The surface this binder covered was a stretch of beta sheet, bordered by a loop carrying two neighboring phenylalanines and by the target's C-terminal tail. The target was a glyoxalase/fosfomycin resistance/dioxygenase domain-containing protein from Bacillales, with this sequence: MKNVSPFIYVKDVDKSLCYYKDVFNAQTEILMGKDGRTYHAQLIIGDETFVHFSDTFHKHPVSKNPHLIIECDSLEELERVYKRLIDDGGHAKVKLNKTFFNAYHAEVKDRLNGIIWVFNYFLDEHI

We began with a helical minibinder of 74 residues: SRIDEIIDRLMKRVESFPPKAEKELKKLFRDFRKELRGLPGDKMTKKEVTQLQAAATSKVEGFGLDATNLFAEN

Backbone model:
């Protein structure tokens, strides 16, 4: 096996792409669309697939409480994304703080889809 | 050791929780310490920290409690 990517059913793929593209400074790739509506797409950060979003097609429940664990490249990146998720009505399950692991950490449930984003930025390679 | 210091801080942090939650969380931390002590080294990896964070937060949330300051340096 070479890799794995999250696959999340959402109420509105277009709205999700628009929101997370802006929040994460990501690129999007539409994989399935018809009549101006997107049914399946991916969010890309750098050169890597970050997450897939799919319409439910009236056959699947929306994904409930998916958790995504993110290792951030910088504190600035973590702070920017955290602030955006909170300002948009997200709920901080763990508020952004410096931990005794010598890492900055936050856990946020977003307002749009209830995705739980778990962030770390580590100051050291070993703790 | 650094692992023992971290685990001891977590043990102390949960002393203010309701008794059932405190007991369950202390068991989680004891089990985690035991696994780490069975491995070489005095420090945790990023993966081990992430695993502990996720497990502890999930347990706290399962009791309907607030994990906001569980890991805070101060």
């Amino acid at each position: 096996m070479k890799n794995v990517s999250p696959f999340i059913y959402v109420k509105d793929v277009d709205k999700s792409l628009c929101y997370y593209k802006d929040v994460f400074n990501a690129q999007t790739e539409i994989l399935m669309g018809k009549d101006g509506r997107t049914y399946h797409a991916q969010l890309i950060i750098g050169d890597e697939t970050f997450v897939h979003f799919s319409d439910t097609f009236h056959k699947h429940p929306v994904s409930k409480n998916p958790h995504l664990i993110i290792e951030c490249d910088s504190l600035e990146e973590l702070e920017r994304v955290y602030k955006r998720l909170i300002d948009d009505g997200g709920h901080a399950k763990v508020k952004l703080n410096k931990t005794f692991f010598n890492a900055y950490h936050a856990e946020v449930k977003d307002r749009l889809n209830g995705i739980i984003w778990v962030f770390n930025y580590f100051l050291d390679e070993h703790i | 050791s650094r692992i023992d210091e971290i685990i001891d801080r977590l043990m102390k942090r949960v002393e203010s929780f309701p008794p059932k939650a405190e007991k369950e969380l202390k068991k989680l931390f004891r089990d985690f310490r035991k696994e780490l002590r069975g491995l070489p080294g005095d420090k945790m990896t990023k993966k081990e920290v992430t695993q502990l964070q996720a497990a502890a937060t999930s347990k706290v949330e399962g009791f309907g409690l607030d994990a906001t300051n569980l890991f805070a340096e101060n």

Every structure and outcome here came from computational prediction, and none from an assay. Each candidate was made from, and compared with, the best design so far, which I'll call the baseline. At the outset, the binder's third helix lay across the sheet, while its first helix and final loop met the target's Phe100 and Phe101.

The first candidate was R2Q+F71M. Binder Arg2, in the first helix, hydrogen-bonded to the backbone of target Phe100. Binder Phe71, in the final loop, paired backbones with that same residue and rested against target Thr99, Phe101 and His105. With these edits introduced, the predicted verdict for binding was severe impairment. No reliable pose emerged. Flexible methionine may have replaced the ring poorly, but either edit could have been responsible.

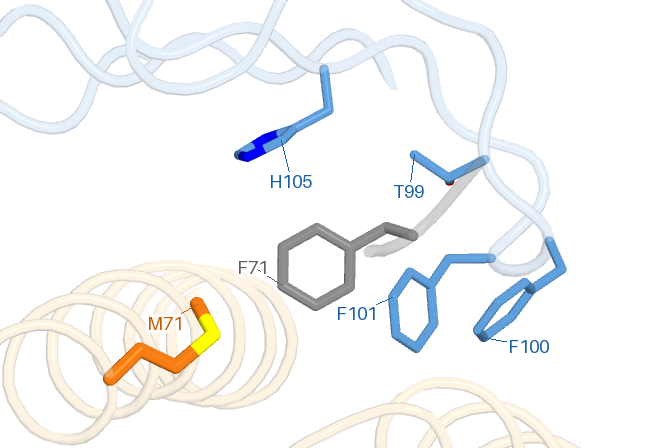
F71M overlaid on the baseline pose, with the old side chain gray, the new one orange, and target Thr99, Phe100, Phe101 and His105 blue. Each close-up shows one of several predicted models, with close polar atoms joined by dashes; the discussion ignores those that don't recur across predictions.

Next we evaluated K46L+A72L. Binder Lys46, in the third helix, formed salt bridges with target Glu71 and Glu125 and leaned on Phe122, while binder Ala72 grazed target Asn97, Lys98 and Phe100. This candidate was predicted to bind far more weakly than the baseline, and its placement was uncertain. Leucine cannot pair with glutamates, a plausible cost, although the added bulk in the final loop could also have mattered.

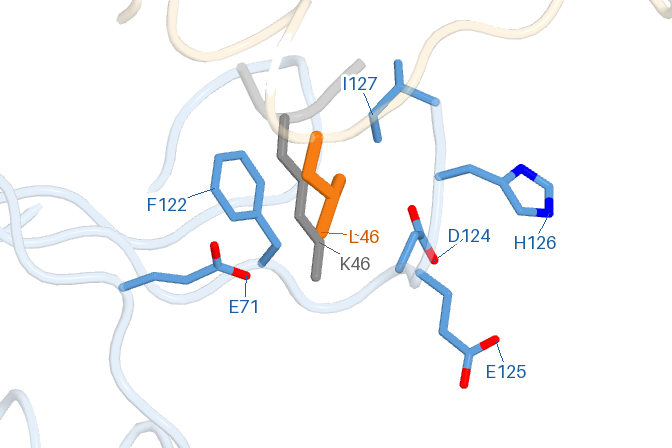
K46L near target Glu71, Phe122 and Glu125.

Q53Y+A72S changed that alanine again, along with binder Gln53, which hydrogen-bonded from the third helix to target His105 and Asn120. Our calculations indicated that the pair disfavored complex formation. There was no trustworthy pose to inspect, but a bulky tyrosine probably could not reproduce the bonds of glutamine's amide. The serine's share remained unknown.

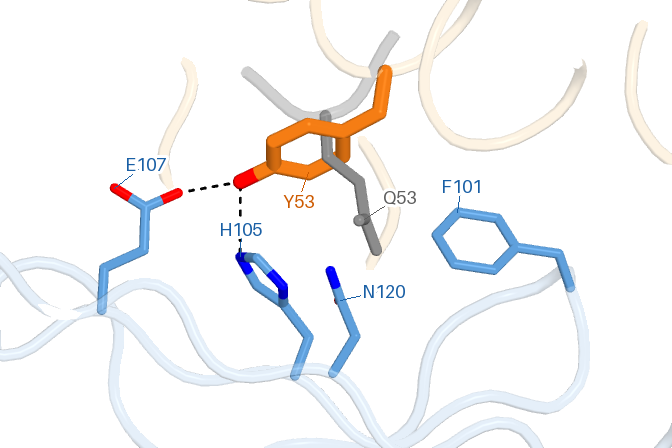
Q53Y near target His105, Glu107 and Asn120.

I6L+K46F altered binder Ile6, which sat against target Phe100 and Phe101, and the lysine between the target's two glutamates. There was reason to expect much weaker binding. The binder had no dependable position. An aromatic ring might seem a good partner for target Phe122, but it presumably could not repay the lost charge, and the reshaped side chain in the first helix may have contributed.

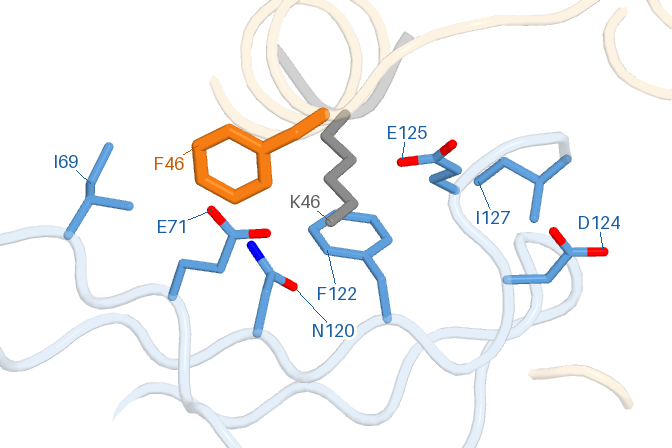
K46F near target Glu71, Phe122 and Glu125.

E61D shortened binder Glu61, which lay against target Lys93 and formed a salt bridge with it from the third helix. The computed verdict for binding was improvement, and this candidate became the baseline. Aspartate kept the salt bridge but gave up the packing, and binder Phe71 lost touch with target His105. Perhaps the shorter acid held the same charge pair with less flexibility to surrender.

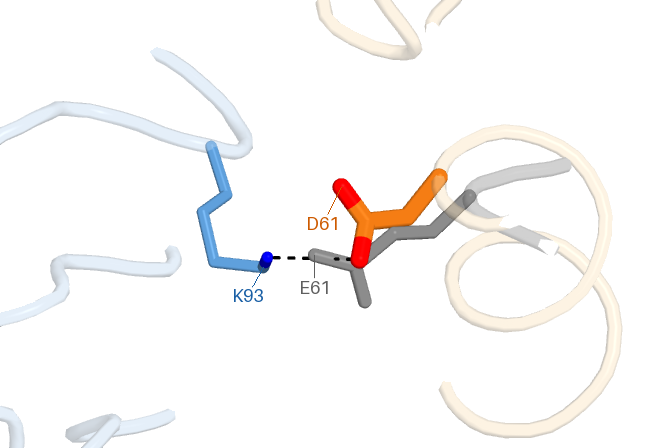
E61D beside target Lys93.

On that background we evaluated R2F+A67R. Binder Arg2 had its hydrogen bond to the target backbone, and binder Ala67, in the final loop, brushed target Lys93 and Val94. Modelled binding was far weaker, with no convincing arrangement of the complex. A phenylalanine side chain cannot donate that bond, and the new arginine may have been repelled by the target's lysine.

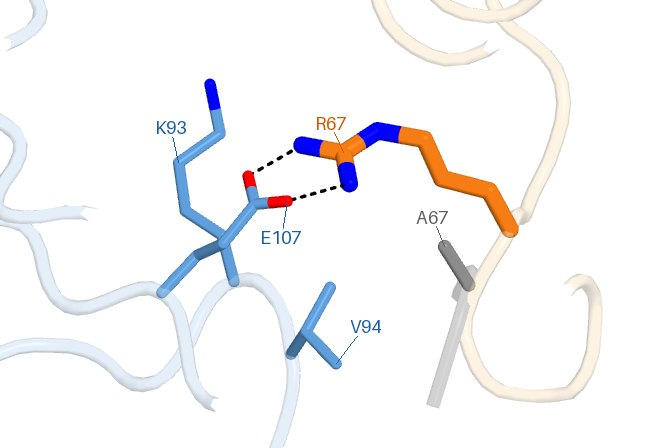
A67R near target Lys93, Val94 and Glu107.

K46Q changed only the binder lysine that bridged target Glu71 and Glu125. Our calculations indicated that it strongly disfavored complex formation, and the pose became unreliable. Glutamine is long and polar but uncharged. Together with the leucine and phenylalanine candidates, this suggested that the acidic patch needed a positive partner.

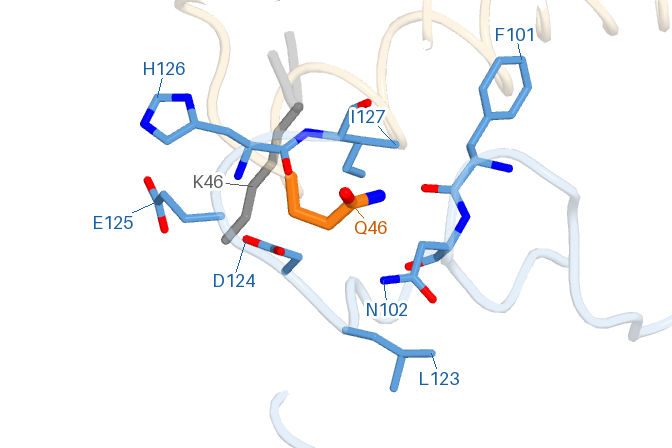
K46Q overlaid on the baseline pose, near target Asp124, Glu125 and Ile127.

L70H replaced a leucine in the binder's final loop that only skimmed target Phe100. There was reason to expect that it made binding much weaker. No pose could be trusted, and so light a contact did not explain the loss. The leucine may instead have helped hold its own loop in shape.

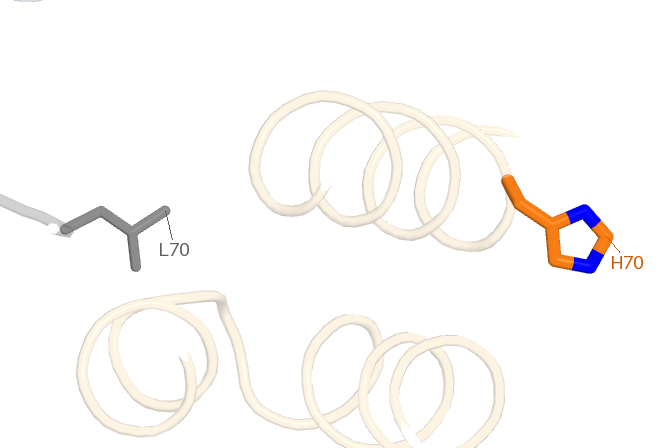
L70H overlaid on the baseline pose, with no target residue close enough to draw.

A54V+S58E enlarged two residues in the binder's third helix, neither in steady contact with the target. With both introduced, the predicted verdict was improved binding, and both joined the baseline. Val54 now met target Val118, while Glu58 hydrogen-bonded to target His67 and formed a salt bridge with Lys93. Nearby, binder Thr50 gained a hydrogen bond to target Asn120, and binder Thr57 settled against target Lys93 and Val94. The helix seemed to fit the sheet more fully, though neither edit could be credited alone.

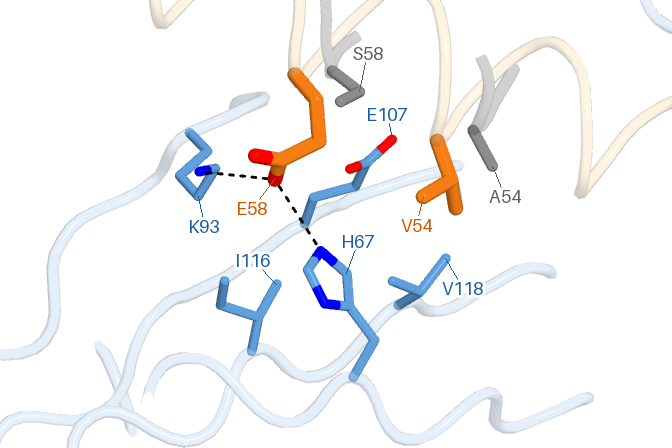
A54V+S58E facing target His67, Lys93 and Val118.

We then evaluated V49W, at a third-helix valine nestled among target Phe101, Phe122 and Ile127. This binder was predicted to bind far more weakly than the baseline. Tryptophan reached target Phe100 but lost Phe122. Elsewhere, binder Arg2 lost its hydrogen bond, binder Lys43 left target His126, and binder Phe71 left target Val94. The large ring had probably overfilled the pocket and shifted its neighbors.

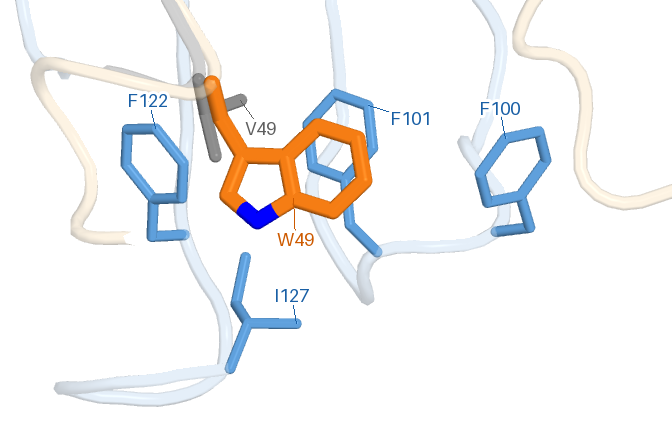
V49W among target Phe100, Phe101, Phe122 and Ile127.

R13K+F71Y altered binder Arg13, which lightly touched target Phe100 from the first helix, and binder Phe71, then surrounded by target Val94, Thr99, Phe101 and His105. By our calculations the pair strongly disfavored complex formation, leaving no credible pose. That niche may have had no room for a hydroxyl, although the lysine edit could not be excluded.

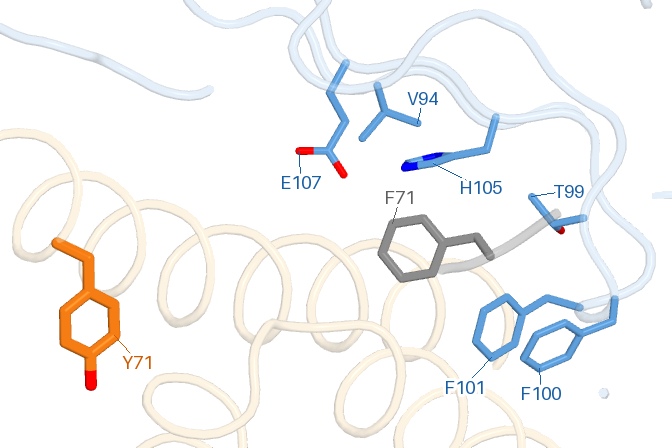
F71Y overlaid on the baseline pose, near target Val94, Thr99, Phe101 and His105.

L52F enlarged a third-helix leucine resting on target Phe101. There was reason to expect binding to be neither appreciably stronger nor weaker, so the baseline stayed. Phenylalanine kept the same partner. Binder Met44 and Lys46 gained contacts with target Phe101 and Ile127, respectively, while binder Phe71 lost target His105, apparently an even trade.

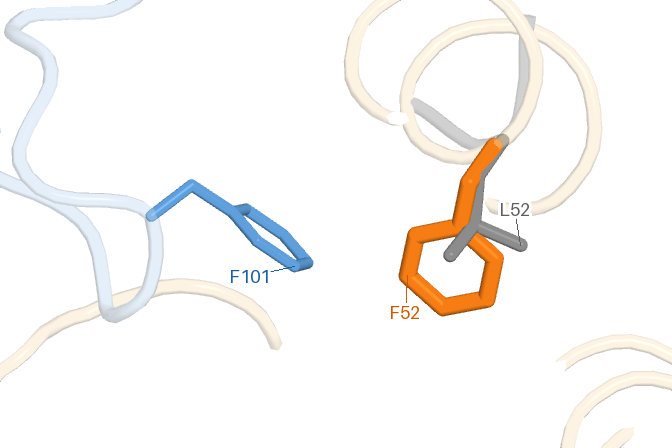
L52F beside target Phe101.

Q53T+F71H changed both the binder glutamine bonded to target His105 and Asn120 and the binder ring beside target Thr99 and Phe101. The computed verdict for binding was heavy impairment, with the placement unresolved. Threonine was possibly too short to reach the glutamine's partners, and histidine too polar for the ring's niche, but the effects could not be separated.

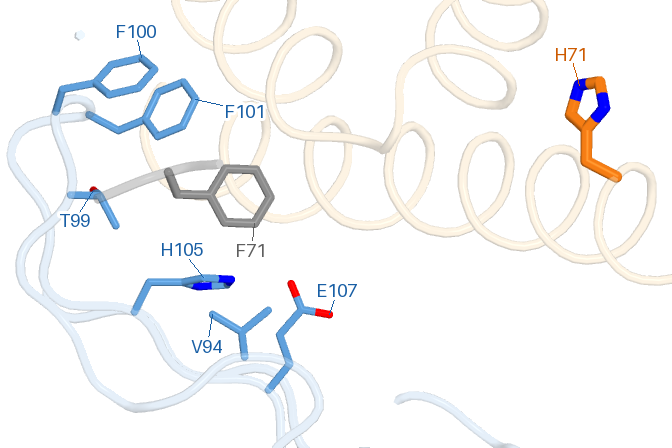
F71H overlaid on the baseline pose, near target Thr99, Phe101 and His105.

In the binder's final loop we evaluated D66Y+A72L. Asp66 had glancing contact with target Lys93 and Lys95, as did Ala72 with target Asn97 through Phe100. Predicted binding fell far below the baseline, and no dependable pose remained. Removing an acid near two lysines may have hurt. A72L had also appeared in an earlier large loss, but had not been tried alone.

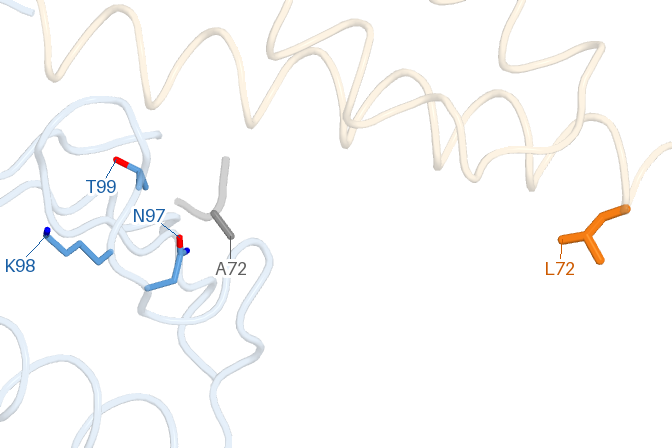
A72L near target Asn97, Lys98 and Thr99.

L39N+K43R lay in the loop before the binder's third helix. Leu39 had no lasting target contact, while Lys43 leaned on target His126 and Ile127. Our calculations indicated that the pair favored complex formation, and it was carried forward. Arg43 kept both partners, and Asn39 stayed out of the interface. Binder Glu58 gained packing with target His67, while binder Arg2 lost its hydrogen bond and binder Phe71 left target Val94. Arginine's broad tip may have suited the target's tail, but the contacts offered no clear explanation.

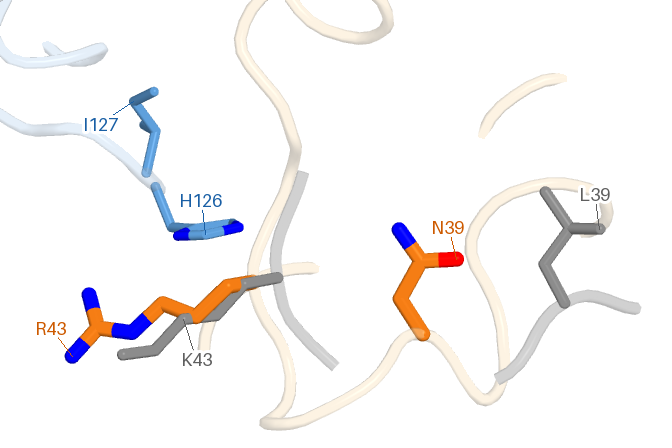
L39N+K43R with target His126 and Ile127.

K12E+K59I replaced lysines in the binder's first and third helices, neither consistently touching the target. There was reason to expect about the same binding, and the edits were not kept. The new residues made no steady contacts either, which probably explained why the shift in charge was tolerated.

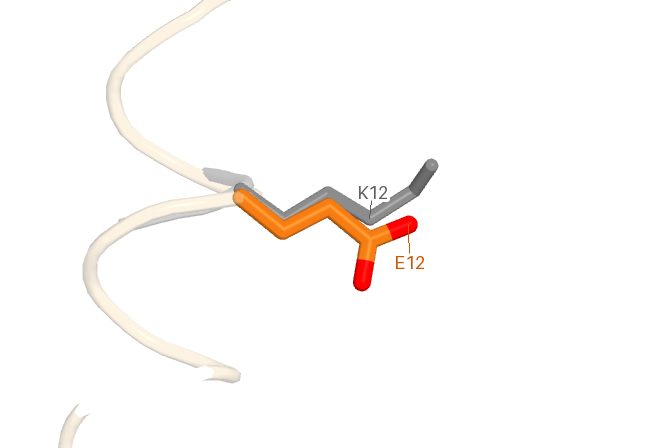
K12E, with no target residue within drawing distance.

V14A trimmed a first-helix valine that had no regular partner on the target. The predicted verdict for binding was essentially no change, so valine stayed. Alanine also lacked a partner. Binder Ala67 gained a backbone hydrogen bond with target Lys93, and binder Phe71 regained target Val94, without evident benefit.

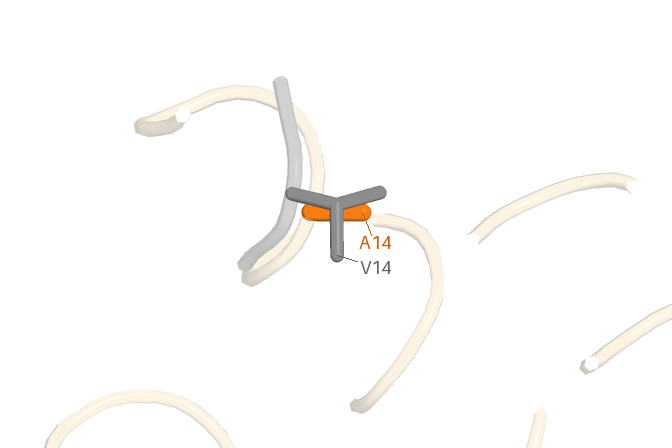
V14A, with no target residue near enough to show.

We evaluated M44Y+T68V at two binder loop positions. Met44 paired backbones with target Ile127, and Thr68 rested on target Lys95 and hydrogen-bonded to its backbone. This candidate was modelled as binding far more weakly. Both hydrogen bonds vanished, although Tyr44 touched target Phe101 and Ile127, and Val68 still touched target Lys95. Packing increased around the target's phenylalanine loop, but binder Arg43, Lys46 and Val49 each lost a contact with the tail. Extra hydrophobic contact apparently could not replace those attachments.

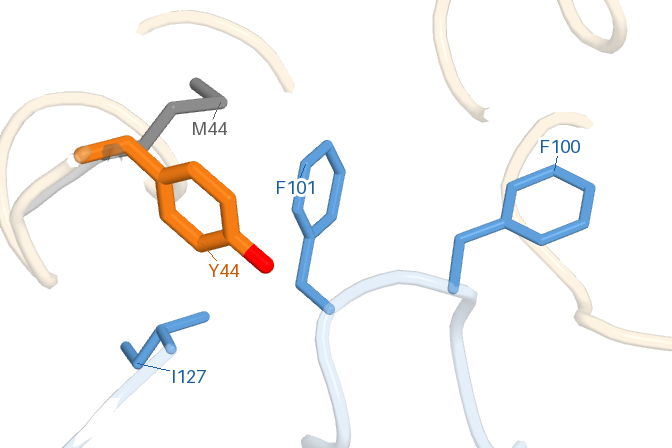
M44Y near target Phe100, Phe101 and Ile127.

K34R exchanged a lysine in the binder's second helix that made no sustained target contact. Our calculations indicated that it was roughly neutral toward complex formation, and it was not adopted. Arginine preserved the charge and likewise found no partner, so presumably little changed at the interface.

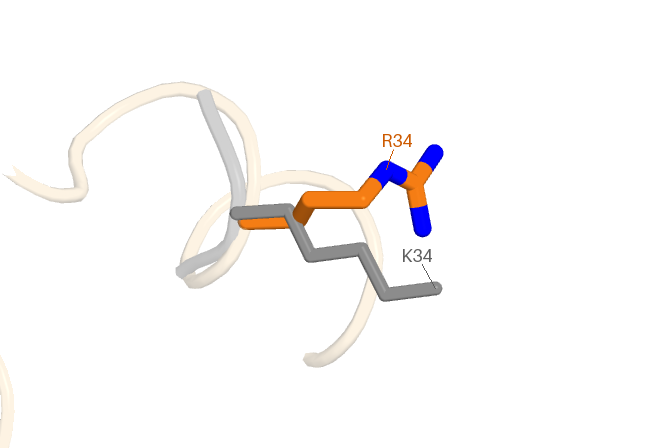
K34R, with no target residue close enough to appear.

The best design overall carried L39N+K43R+A54V+S58E+E61D and was predicted to bind far better than the start: SRIDEIIDRLMKRVESFPPKAEKELKKLFRDFRKELRGNPGDRMTKKEVTQLQVAATEKVDGFGLDATNLFAEN

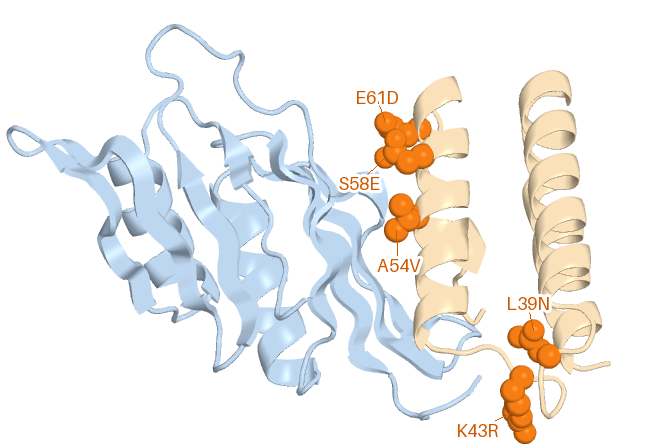
The final complex, with the target pale blue, the binder pale orange, and the side chains of L39N+K43R+A54V+S58E+E61D as orange spheres.

So what did this target want from a binder? Along the third helix, the predictions favored matched charges: Lys46 facing target Glu71 and Glu125, and Glu58 and the short Asp61 facing target Lys93. They favored compact hydrophobic residues, with Val49 between target Phe101 and Phe122, and Val54, tested only alongside Glu58, on target Val118. Binder Thr50, Gln53 and Thr57 supplied hydrogen bonds to the sheet's polar side chains.

At the edges, the favored design held the target's tail with Arg43 and the backbone of Met44. It covered the phenylalanine loop and adjoining residues with its first helix and with Thr68, Phe71 and Glu73, keeping Leu70 nearby. The predictions argued against neutralizing binder Lys46, putting a large ring at Val49, or placing polar histidine at Leu70. They also discouraged replacing binder Met44, Gln53, Thr68, Phe71 or Ala72, though that evidence came only from paired edits.